Scientist: A tryptophan sits amid the nonpolar side chains of this largely helical site on an ESAT-6-like protein. The target is: MSIISVDTELLQLKSANVKATVDRISTDVQAMKRGLDELQGTWRGSAATNFQGLITEWTITQGKVEAALASINTALASAAATYAQAEQGNTQRFS

The starting minibinder, two helices joined by a loop, is: MSDEKQELLQALAANLEQQLAILRRLRRGRDSPPNPEVWPPSFKELIARRAEIEASLSKVIRSR

In silico complex, binder last:
């Protein structure tokens, strides 16, 4: 066993925790969308108009959150590929 | 630095769960029409804080 193996396991654990949190956020976003749509359809008049303003503000933030989550997923995939290549190269040179 | 990303994601998840709790309360009390002046201040604060968390995440992702 090497120090590189220990560092790789710690990185994999942190990556799994990040992915699990991203999945929870994605689930909650979809639940929010459904809940907001149902409330919007239930109310009328000035209450519905004022609620629409909050939904608009929420939607802008949600789009930015989804973009950030996509960037994190891309970074995680790139880091995993880089570490796999580094380990493969080291093994061939010293085995 | 990866700890900062995890902390920000955990804060975002907690924020969204609190927003969902407010929505569930509003759905149960649908006989009381929502007025923006009487919306729970915490809902507006949660939206604003969510935007701050997103901005911090974007800076950490792009700066690194």
């Amino acid at each position: 066993m090497s120090i590189i193996s220990v560092d790789t396991e710690l990185l994999q654990l942190k990556s799994a925790n990040v992915k699990a949190t991203v999945d929870r956020i994605s689930t909650d976003v979809q639940a929010m969308k459904r809940g907001l749509d149902e409330l919007q359809g239930t109310w009328r008049g000035s209450a519905a108009t004022n609620f629409q303003g909050l939904i608009t503000e929420w939607t802008i933030t949600q789009g930015k959150v989804e973009a950030a989550l996509a960037s994190i997923n891309t970074a995680l995939a790139s880091a995993a590929a880089t570490y796999a290549q580094a380990e493969q190269g080291n093994t061939q040179r010293f085995s | 630095m990866s700890d900062e990303k995890q902390e920000l994601l955990q804060a975002l998840a907690a924020n969204l769960e609190q927003q969902l709790a407010i929505l569930r309360r509003l759905r149960r009390g649908r006989d009381s029409p929502p007025n923006p002046e009487v919306w729970p201040p915490s809902f507006k604060e949660l939206i604003a804080r969510r935007a701050e968390i997103e901005a911090s995440l974007s800076k950490v992702i792009r700066s690194r």

Colleague: Every structure and binding effect here is a computational prediction, with no experimental measurement behind it. Each design is built on and compared with the best so far, the reference, which begins as that starting sequence.

Scientist: The first design changes the binder's Gln19 to Trp, Leu23 to Arg, Arg27 to Tyr and Ser58 to Leu. What does that do to affinity?

Colleague: On the target, Gln19 meets Met32 and hydrogen-bonds to Trp58, Leu23 covers Met32 and Leu36, Arg27 pairs with Glu38 beside Leu39, and Ser58 grazes Ala68. Predicted affinity falls, with no reliable pose. Burying a charge or losing the salt bridge could be responsible, but neither is tested alone.

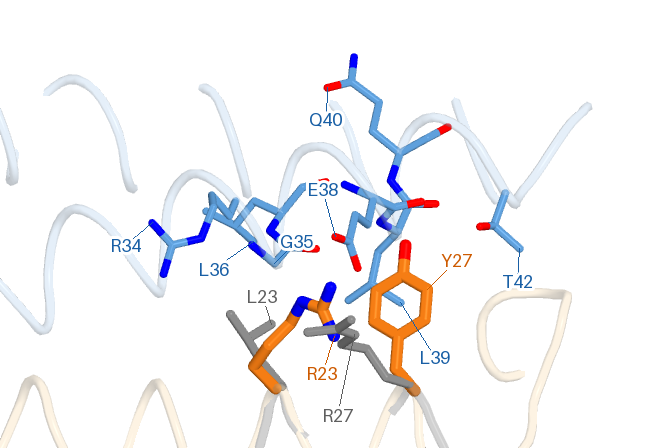
Leu23 to Arg and Arg27 to Tyr, overlaid on the reference pose, with old side chains gray, new ones orange, and target residues including Leu36, Glu38 and Leu39 blue. In every panel, a dashed line is a polar contact in that particular model; some don't hold up in repeat predictions, and the text doesn't count them.

Scientist: What is the expected outcome of Ala51 to Gln, in the binder's second helix?

Colleague: Ala51 just reaches the target's Thr61. Binding is probably diminished. The new arrangement is uncertain, though there may be little room for a longer side chain.

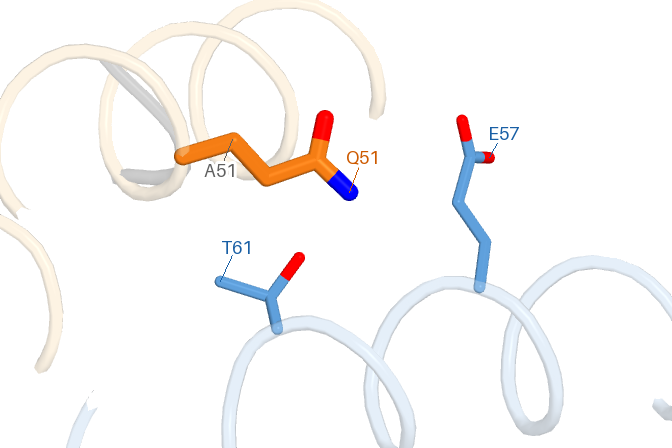
Ala51 to Gln, overlaid on the reference pose near target Glu57 and Thr61.

Scientist: How does Leu16 to Lys, in the first helix, stack up against the reference?

Colleague: Leu16 rests against the target's Ile25 and Asp28. The design is predicted to fall behind, and its placement is unresolved. Lysine might pair with Asp28, but this spot seems to prefer a nonpolar group.

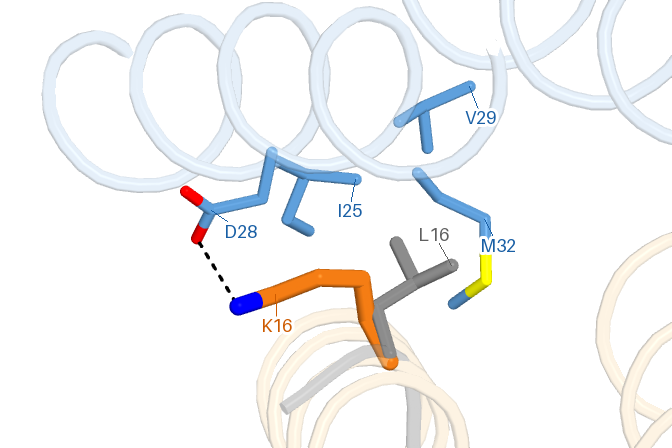
Leu16 to Lys beside target Ile25, Asp28, Val29 and Met32.

Scientist: Is Arg30 to Ser, in the loop, likely to make the binder stickier?

Colleague: Arg30 only brushes the target's Thr42. No, it is predicted to be less sticky. No dependable pose emerges, and that faint contact doesn't explain the loss.

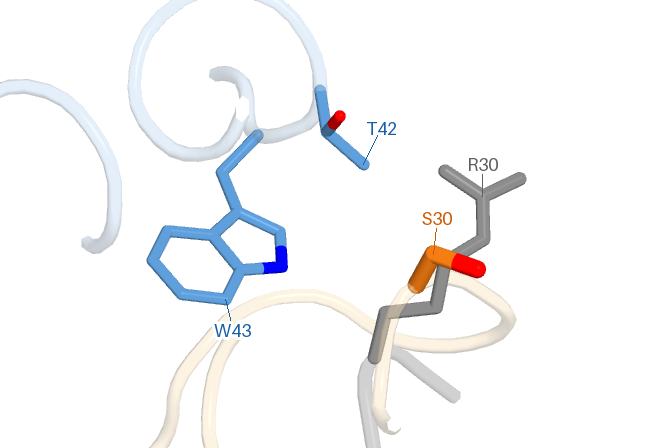
Arg30 to Ser, overlaid on the reference pose near target Thr42 and Trp43.

Scientist: Could Leu9 to Gly, Leu26 to Asp, Arg30 to Glu and Ile61 to Ala together boost binding?

Colleague: On the target, Leu9 nestles among Val18, Thr21, Val22 and Ile72, Leu26 meets Leu39 and Trp43, Arg30 skims Thr42, and Ile61 covers Ala68, Ser71 and Ile72. No, computed binding drops, leaving the pose in doubt. Removing so much nonpolar surface is a plausible cause, though no single replacement can be blamed.

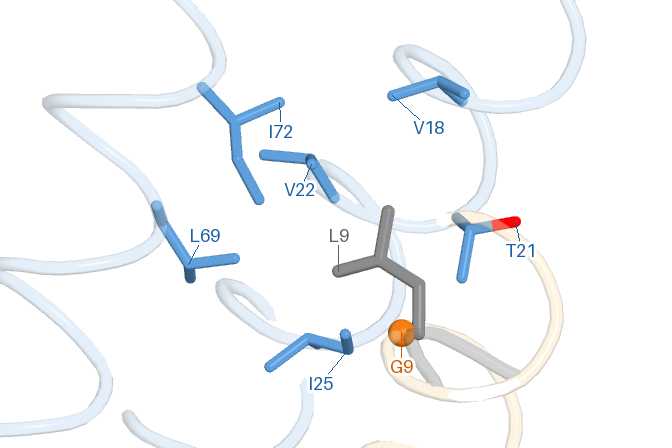
Leu9 to Gly, overlaid on the reference pose among target Val18, Thr21, Val22 and Ile72.

Scientist: What does Pro34 to Val in the binder's loop do to affinity?

Colleague: Pro34 lies against the target's Trp43. The replacement lowers predicted affinity. The new contacts can't be trusted, but proline's rigid ring may help shape the loop.

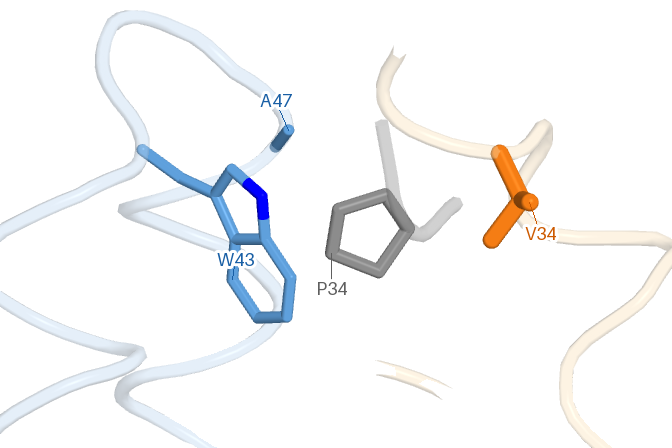
Pro34 to Val, overlaid on the reference pose near target Trp43 and Ala47.

Scientist: What should we expect from the binder's Leu16 to Pro with Ala51 to Lys?

Colleague: Leu16 contacts the target's Ile25 and Asp28, while Ala51 grazes its Thr61. Weaker binding is expected, without a settled pose. Proline tends to break helices, and lysine may crowd position 51, so either could contribute.

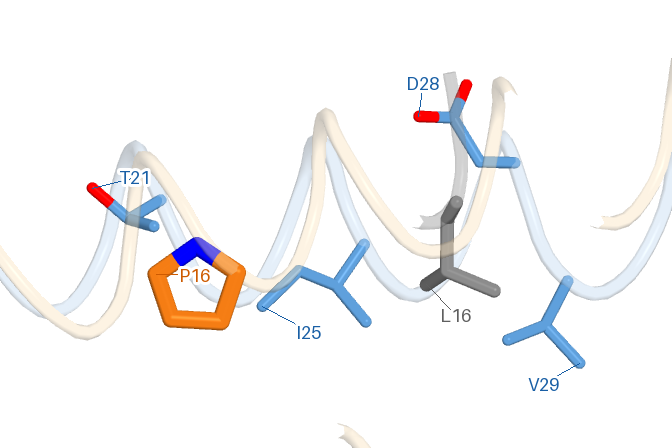
Leu16 to Pro, overlaid on the reference pose near target Ile25, Asp28 and Val29.

Scientist: How does the binder's Arg30 to Met compare with the reference?

Colleague: Arg30 has only that glancing contact with the target's Thr42. Modelled binding comes out behind, with no clear placement. Since serine also loses ground, the positive charge may matter, though the contacts don't show why.

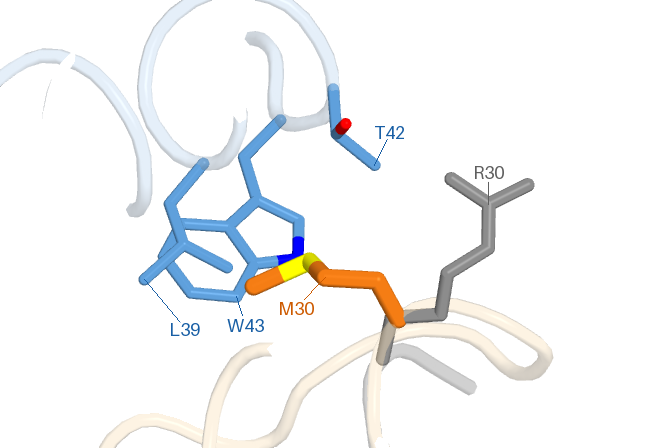
Arg30 to Met, overlaid on the reference pose near target Leu39, Thr42 and Trp43.

Scientist: Are Leu9 to Tyr, Arg50 to Lys, Ala51 to Gly and Glu54 to Asp likely to make the binder stickier?

Colleague: On the target, Leu9 fills the patch around Val18 and Ile72, Arg50 spans Trp58, Thr61, Gln62 and Val65, Ala51 brushes Thr61, and Glu54 lies along Lys64 and Val65. No, the prediction is less sticky, and the pose is unreliable. Tyrosine may be too bulky, and glycine and aspartate may loosen the helix, but these effects can't be separated.

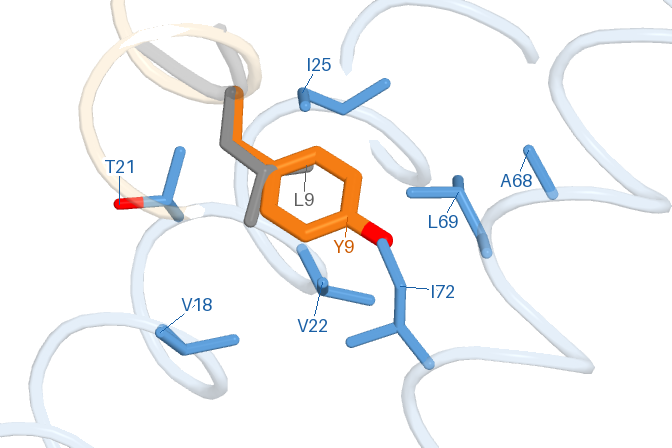
Leu9 to Tyr, overlaid on the reference pose among target Val18, Val22, Ile25 and Ile72.

Scientist: Could Trp39 to Phe in the binder's loop strengthen its grip?

Colleague: Trp39 leans on the target's Phe51 and Leu54. No, it is predicted to weaken it. The geometry is uncertain, but the smaller ring perhaps leaves this nonpolar patch underfilled.

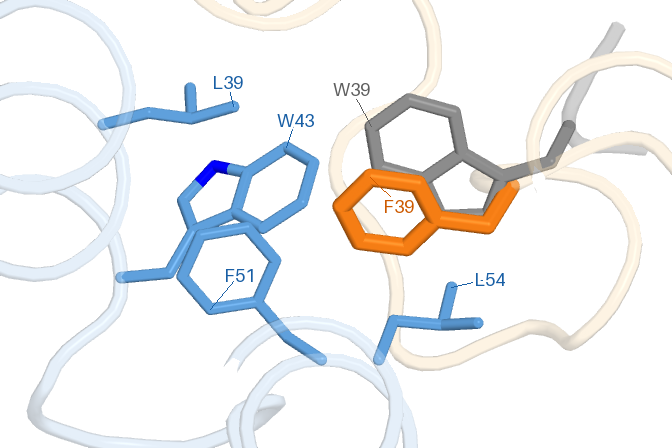
Trp39 to Phe beside target Leu39, Trp43, Phe51 and Leu54.

Scientist: What do the binder's Asn35 to Pro, Lys44 to Arg, Glu54 to Ala and Ile61 to Ala do to affinity?

Colleague: Asn35, in the loop, has no lasting contact. On the target, Lys44 meets Leu54, Glu54 meets Lys64 and Val65, and Ile61 covers Ala68, Ser71 and Ile72. Predicted affinity rises greatly, and this becomes the reference.

Pro35 brushes the target's Trp43 and Ala47, Ala54 keeps the glutamate's partners, and Arg44 and Ala61 touch theirs only lightly. Elsewhere, binder Gln6 gains target Val18 and a hydrogen bond to Thr21, and binder Pro36 gains target Phe51, while binder Pro34 leaves Trp43. A stiffer loop and smaller side chains may let the binder seat differently, but the credit belongs to the set.

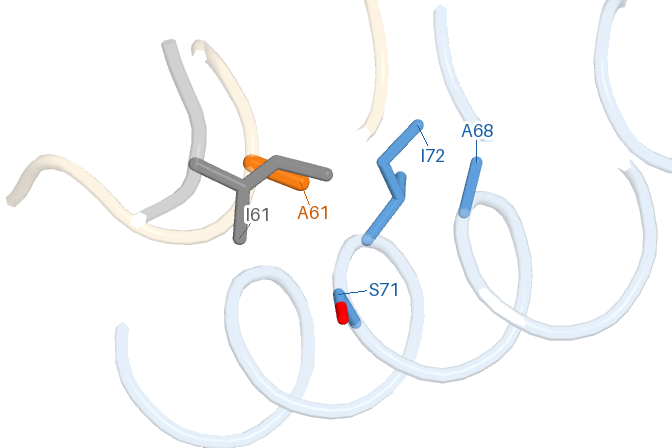
Ile61 to Ala beside target Ala68, Ser71 and Ile72.

Scientist: What is the expected outcome of Arg50 to Ala in the binder's second helix?

Colleague: Arg50 now lies across the target's Trp58, Thr61 and Val65, hydrogen-bonding to Gln62 and the Trp58 backbone. Improved binding is expected, so the reference takes on Ala50.

Alanine only skims Thr61 and Val65. However, binder Leu16 gains target Val29, binder Phe43 gains target Met32, and binder Arg44 hydrogen-bonds to the backbone of target Asn50, although the Gln6 hydrogen bond goes. Despite its contacts, arginine may have kept neighboring surfaces apart.

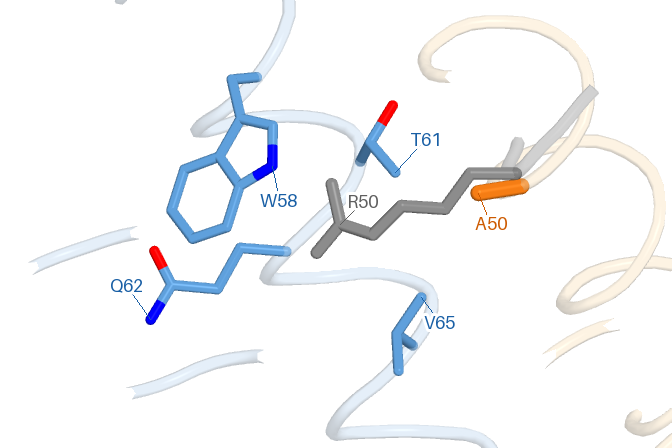
Arg50 to Ala beside target Trp58, Thr61, Gln62 and Val65.

Scientist: How does the binder with Ser2 to Leu and Leu16 to Phe stack up?

Colleague: Ser2 has no persistent partner, and Leu16 touches the target's Ile25 and Val29. Predicted binding moves ahead, and both replacements join the reference.

Leu2 rests on the target's Lys14, while Phe16 reaches its Val29, Trp58 and Val65. Binder Lys5 picks up target Ile72, and Gln6 regains its hydrogen bond as Arg44 loses its own. The ring plausibly helps by bridging the target's helices, though Leu2 may contribute too.

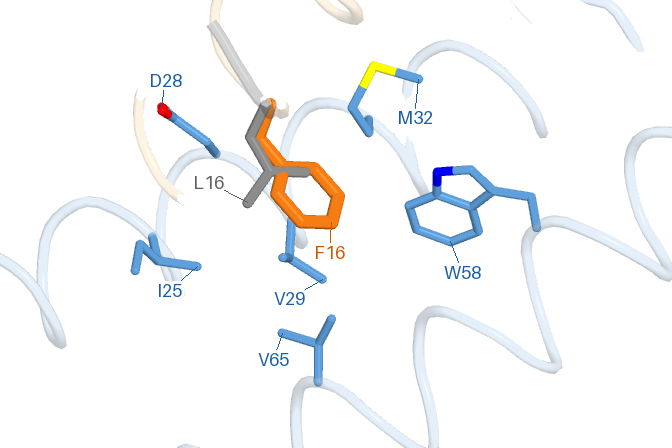
Leu16 to Phe among target Ile25, Val29, Trp58 and Val65.

Scientist: Is Glu45 to Gln, in the second helix, likely to make the binder stickier?

Colleague: Glu45 makes no sustained contact with the target. No, computed binding is about unchanged, and the reference stays. Glutamine finds no partner either, which may explain the indifference, although binder Pro35 settles against target Trp43.

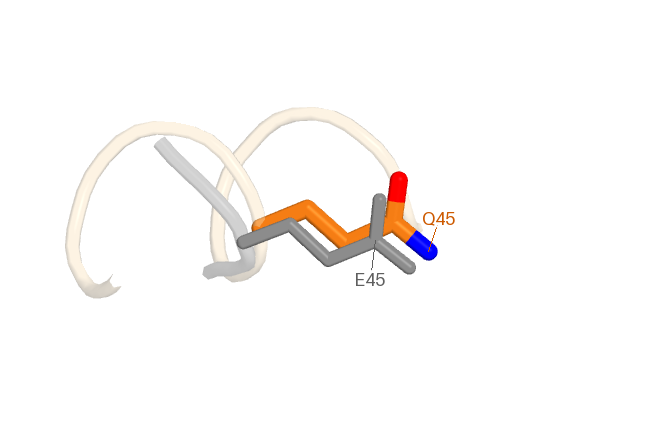
Glu45 to Gln, with no target residue close enough to be drawn.

Scientist: Could the binder's Leu12 to Tyr, Arg44 to Met, Ile47 to Val and Ala61 to Glu boost binding?

Colleague: On the target, Leu12 touches Ile25 and Val65, and Arg44 meets Leu54 and forms a salt bridge with Glu57. Ile47 covers Glu57, Trp58 and Thr61, with a backbone hydrogen bond to the last, and Ala61 meets Ser71 and Ile72. No, predicted binding falls sharply.

Tyr12 adds a hydrogen bond to target Gln62, but Met44 loses the salt bridge, Val47 keeps only Trp58, and Glu61 only Ser71. Binder Phe16 also shifts from target Val65 toward Asp28 and Met32. Thinner contact along the second helix may outweigh the gains.

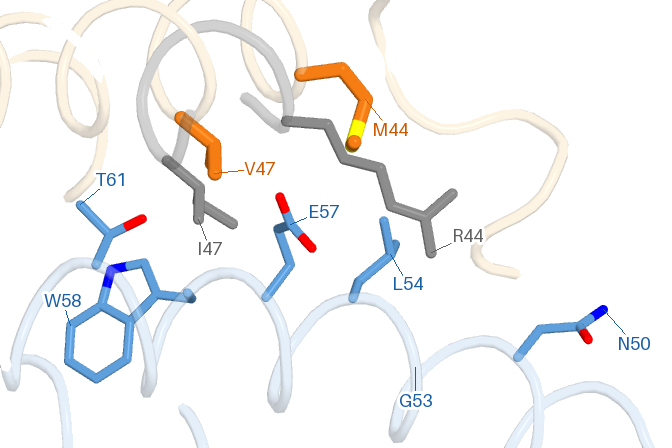
Ile47 to Val and Arg44 to Met near target Leu54, Glu57, Trp58 and Thr61.

Scientist: What do Lys5 to Leu, Gln10 to Leu, Gln19 to Arg and Arg27 to Val, all in the binder's first helix, do to affinity?

Colleague: On the target, Lys5 meets Ile72, Gln10 grazes Thr21, Gln19 touches Met32 and hydrogen-bonds to Trp58, and Arg27 pairs with Glu38 beside Leu39. Modelled affinity drops steeply.

Leu5 keeps Ile72, Leu10 brushes Thr21 and Arg24, Arg19 meets Met32 and Trp58 without the hydrogen bond, and Val27 keeps Leu39 without the salt bridge. Backbone hydrogen bonds from binder Pro33 and Ile47 to target Trp43 and Thr61 also disappear. These polar losses may be the collective cause.

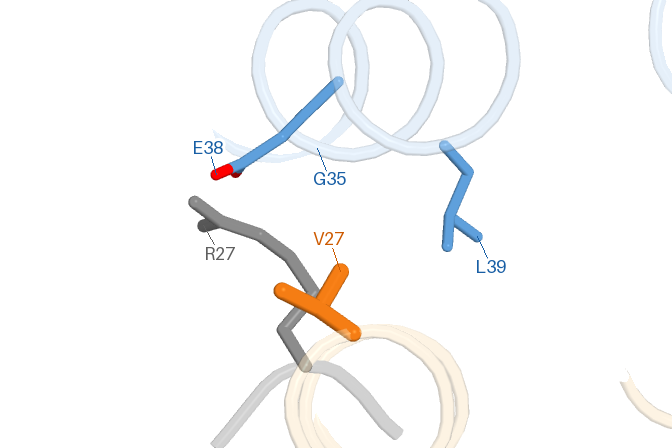
Arg27 to Val beside target Gly35, Glu38 and Leu39.

Scientist: What is expected from Leu26 to Phe, late in the binder's first helix?

Colleague: In this reference, Leu26 has no stable target contact. The prediction is diminished binding. Phenylalanine merely grazes the target's Leu39, which doesn't account for the decline.

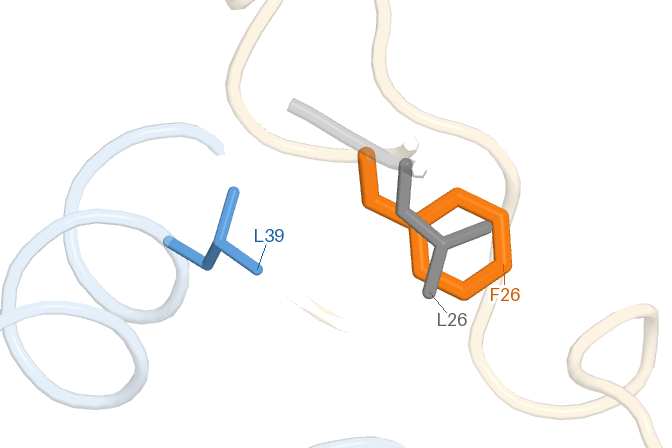
Leu26 to Phe beside target Leu39.

Scientist: How does the binder's Ala13 to Lys, together with Leu26 to Phe, compare with the reference?

Colleague: Ala13 sits against the target's Ile25, and Leu26 lacks a regular partner. Predicted binding falls behind. Lys13 keeps Ile25 and adds target Arg24, Phe26 finds no lasting contact, and binder Leu23 trades target Leu36 for Leu39. Lysine beside arginine may be unfavorable, but Phe26 alone already loses ground.

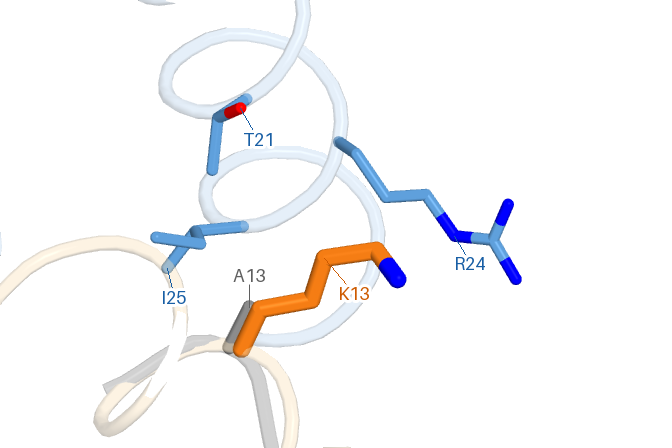
Ala13 to Lys beside target Thr21, Arg24 and Ile25.

Scientist: Which design is best overall?

Colleague: The one carrying Ser2 to Leu, Leu16 to Phe, Asn35 to Pro, Lys44 to Arg, Arg50 to Ala, Glu54 to Ala and Ile61 to Ala. It is predicted to bind far better than the start, with a confidently modelled interface. Its sequence is: MLDEKQELLQALAANFEQQLAILRRLRRGRDSPPPPEVWPPSFRELIARAAEIAASLSKVARSR

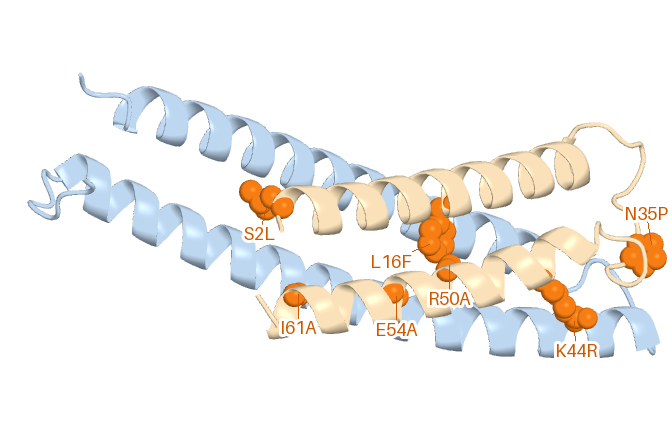
The whole final complex, with the target pale blue, the binder pale orange, and side chains that differ from the start as orange spheres.

Scientist: So what does this target want from a binder?

Colleague: The predictions favor a long nonpolar face. Binder leucines 9, 12, 20 and 23 follow the target from Val18 to Leu36, Phe16 and Ile47 meet its Trp58, and a proline-rich loop with a full-sized Trp39 covers its Trp43 and Phe51. The favored design has small side chains at binder positions 50, 51, 54 and 61, though only 50 and 51 are tested alone.

It also keeps polar partners: binder Gln6 and Gln19 hydrogen-bond to target Thr21 and Trp58, while binder Asp3, Arg27 and Arg44 pair with target Lys14, Glu38 and Glu57. In the binder, the predictions disfavor lysine at 16, phenylalanine at 26 or 39, serine or methionine at 30, valine at 34, glutamine at 51, and combinations that strip away those polar pairings or the nonpolar cover.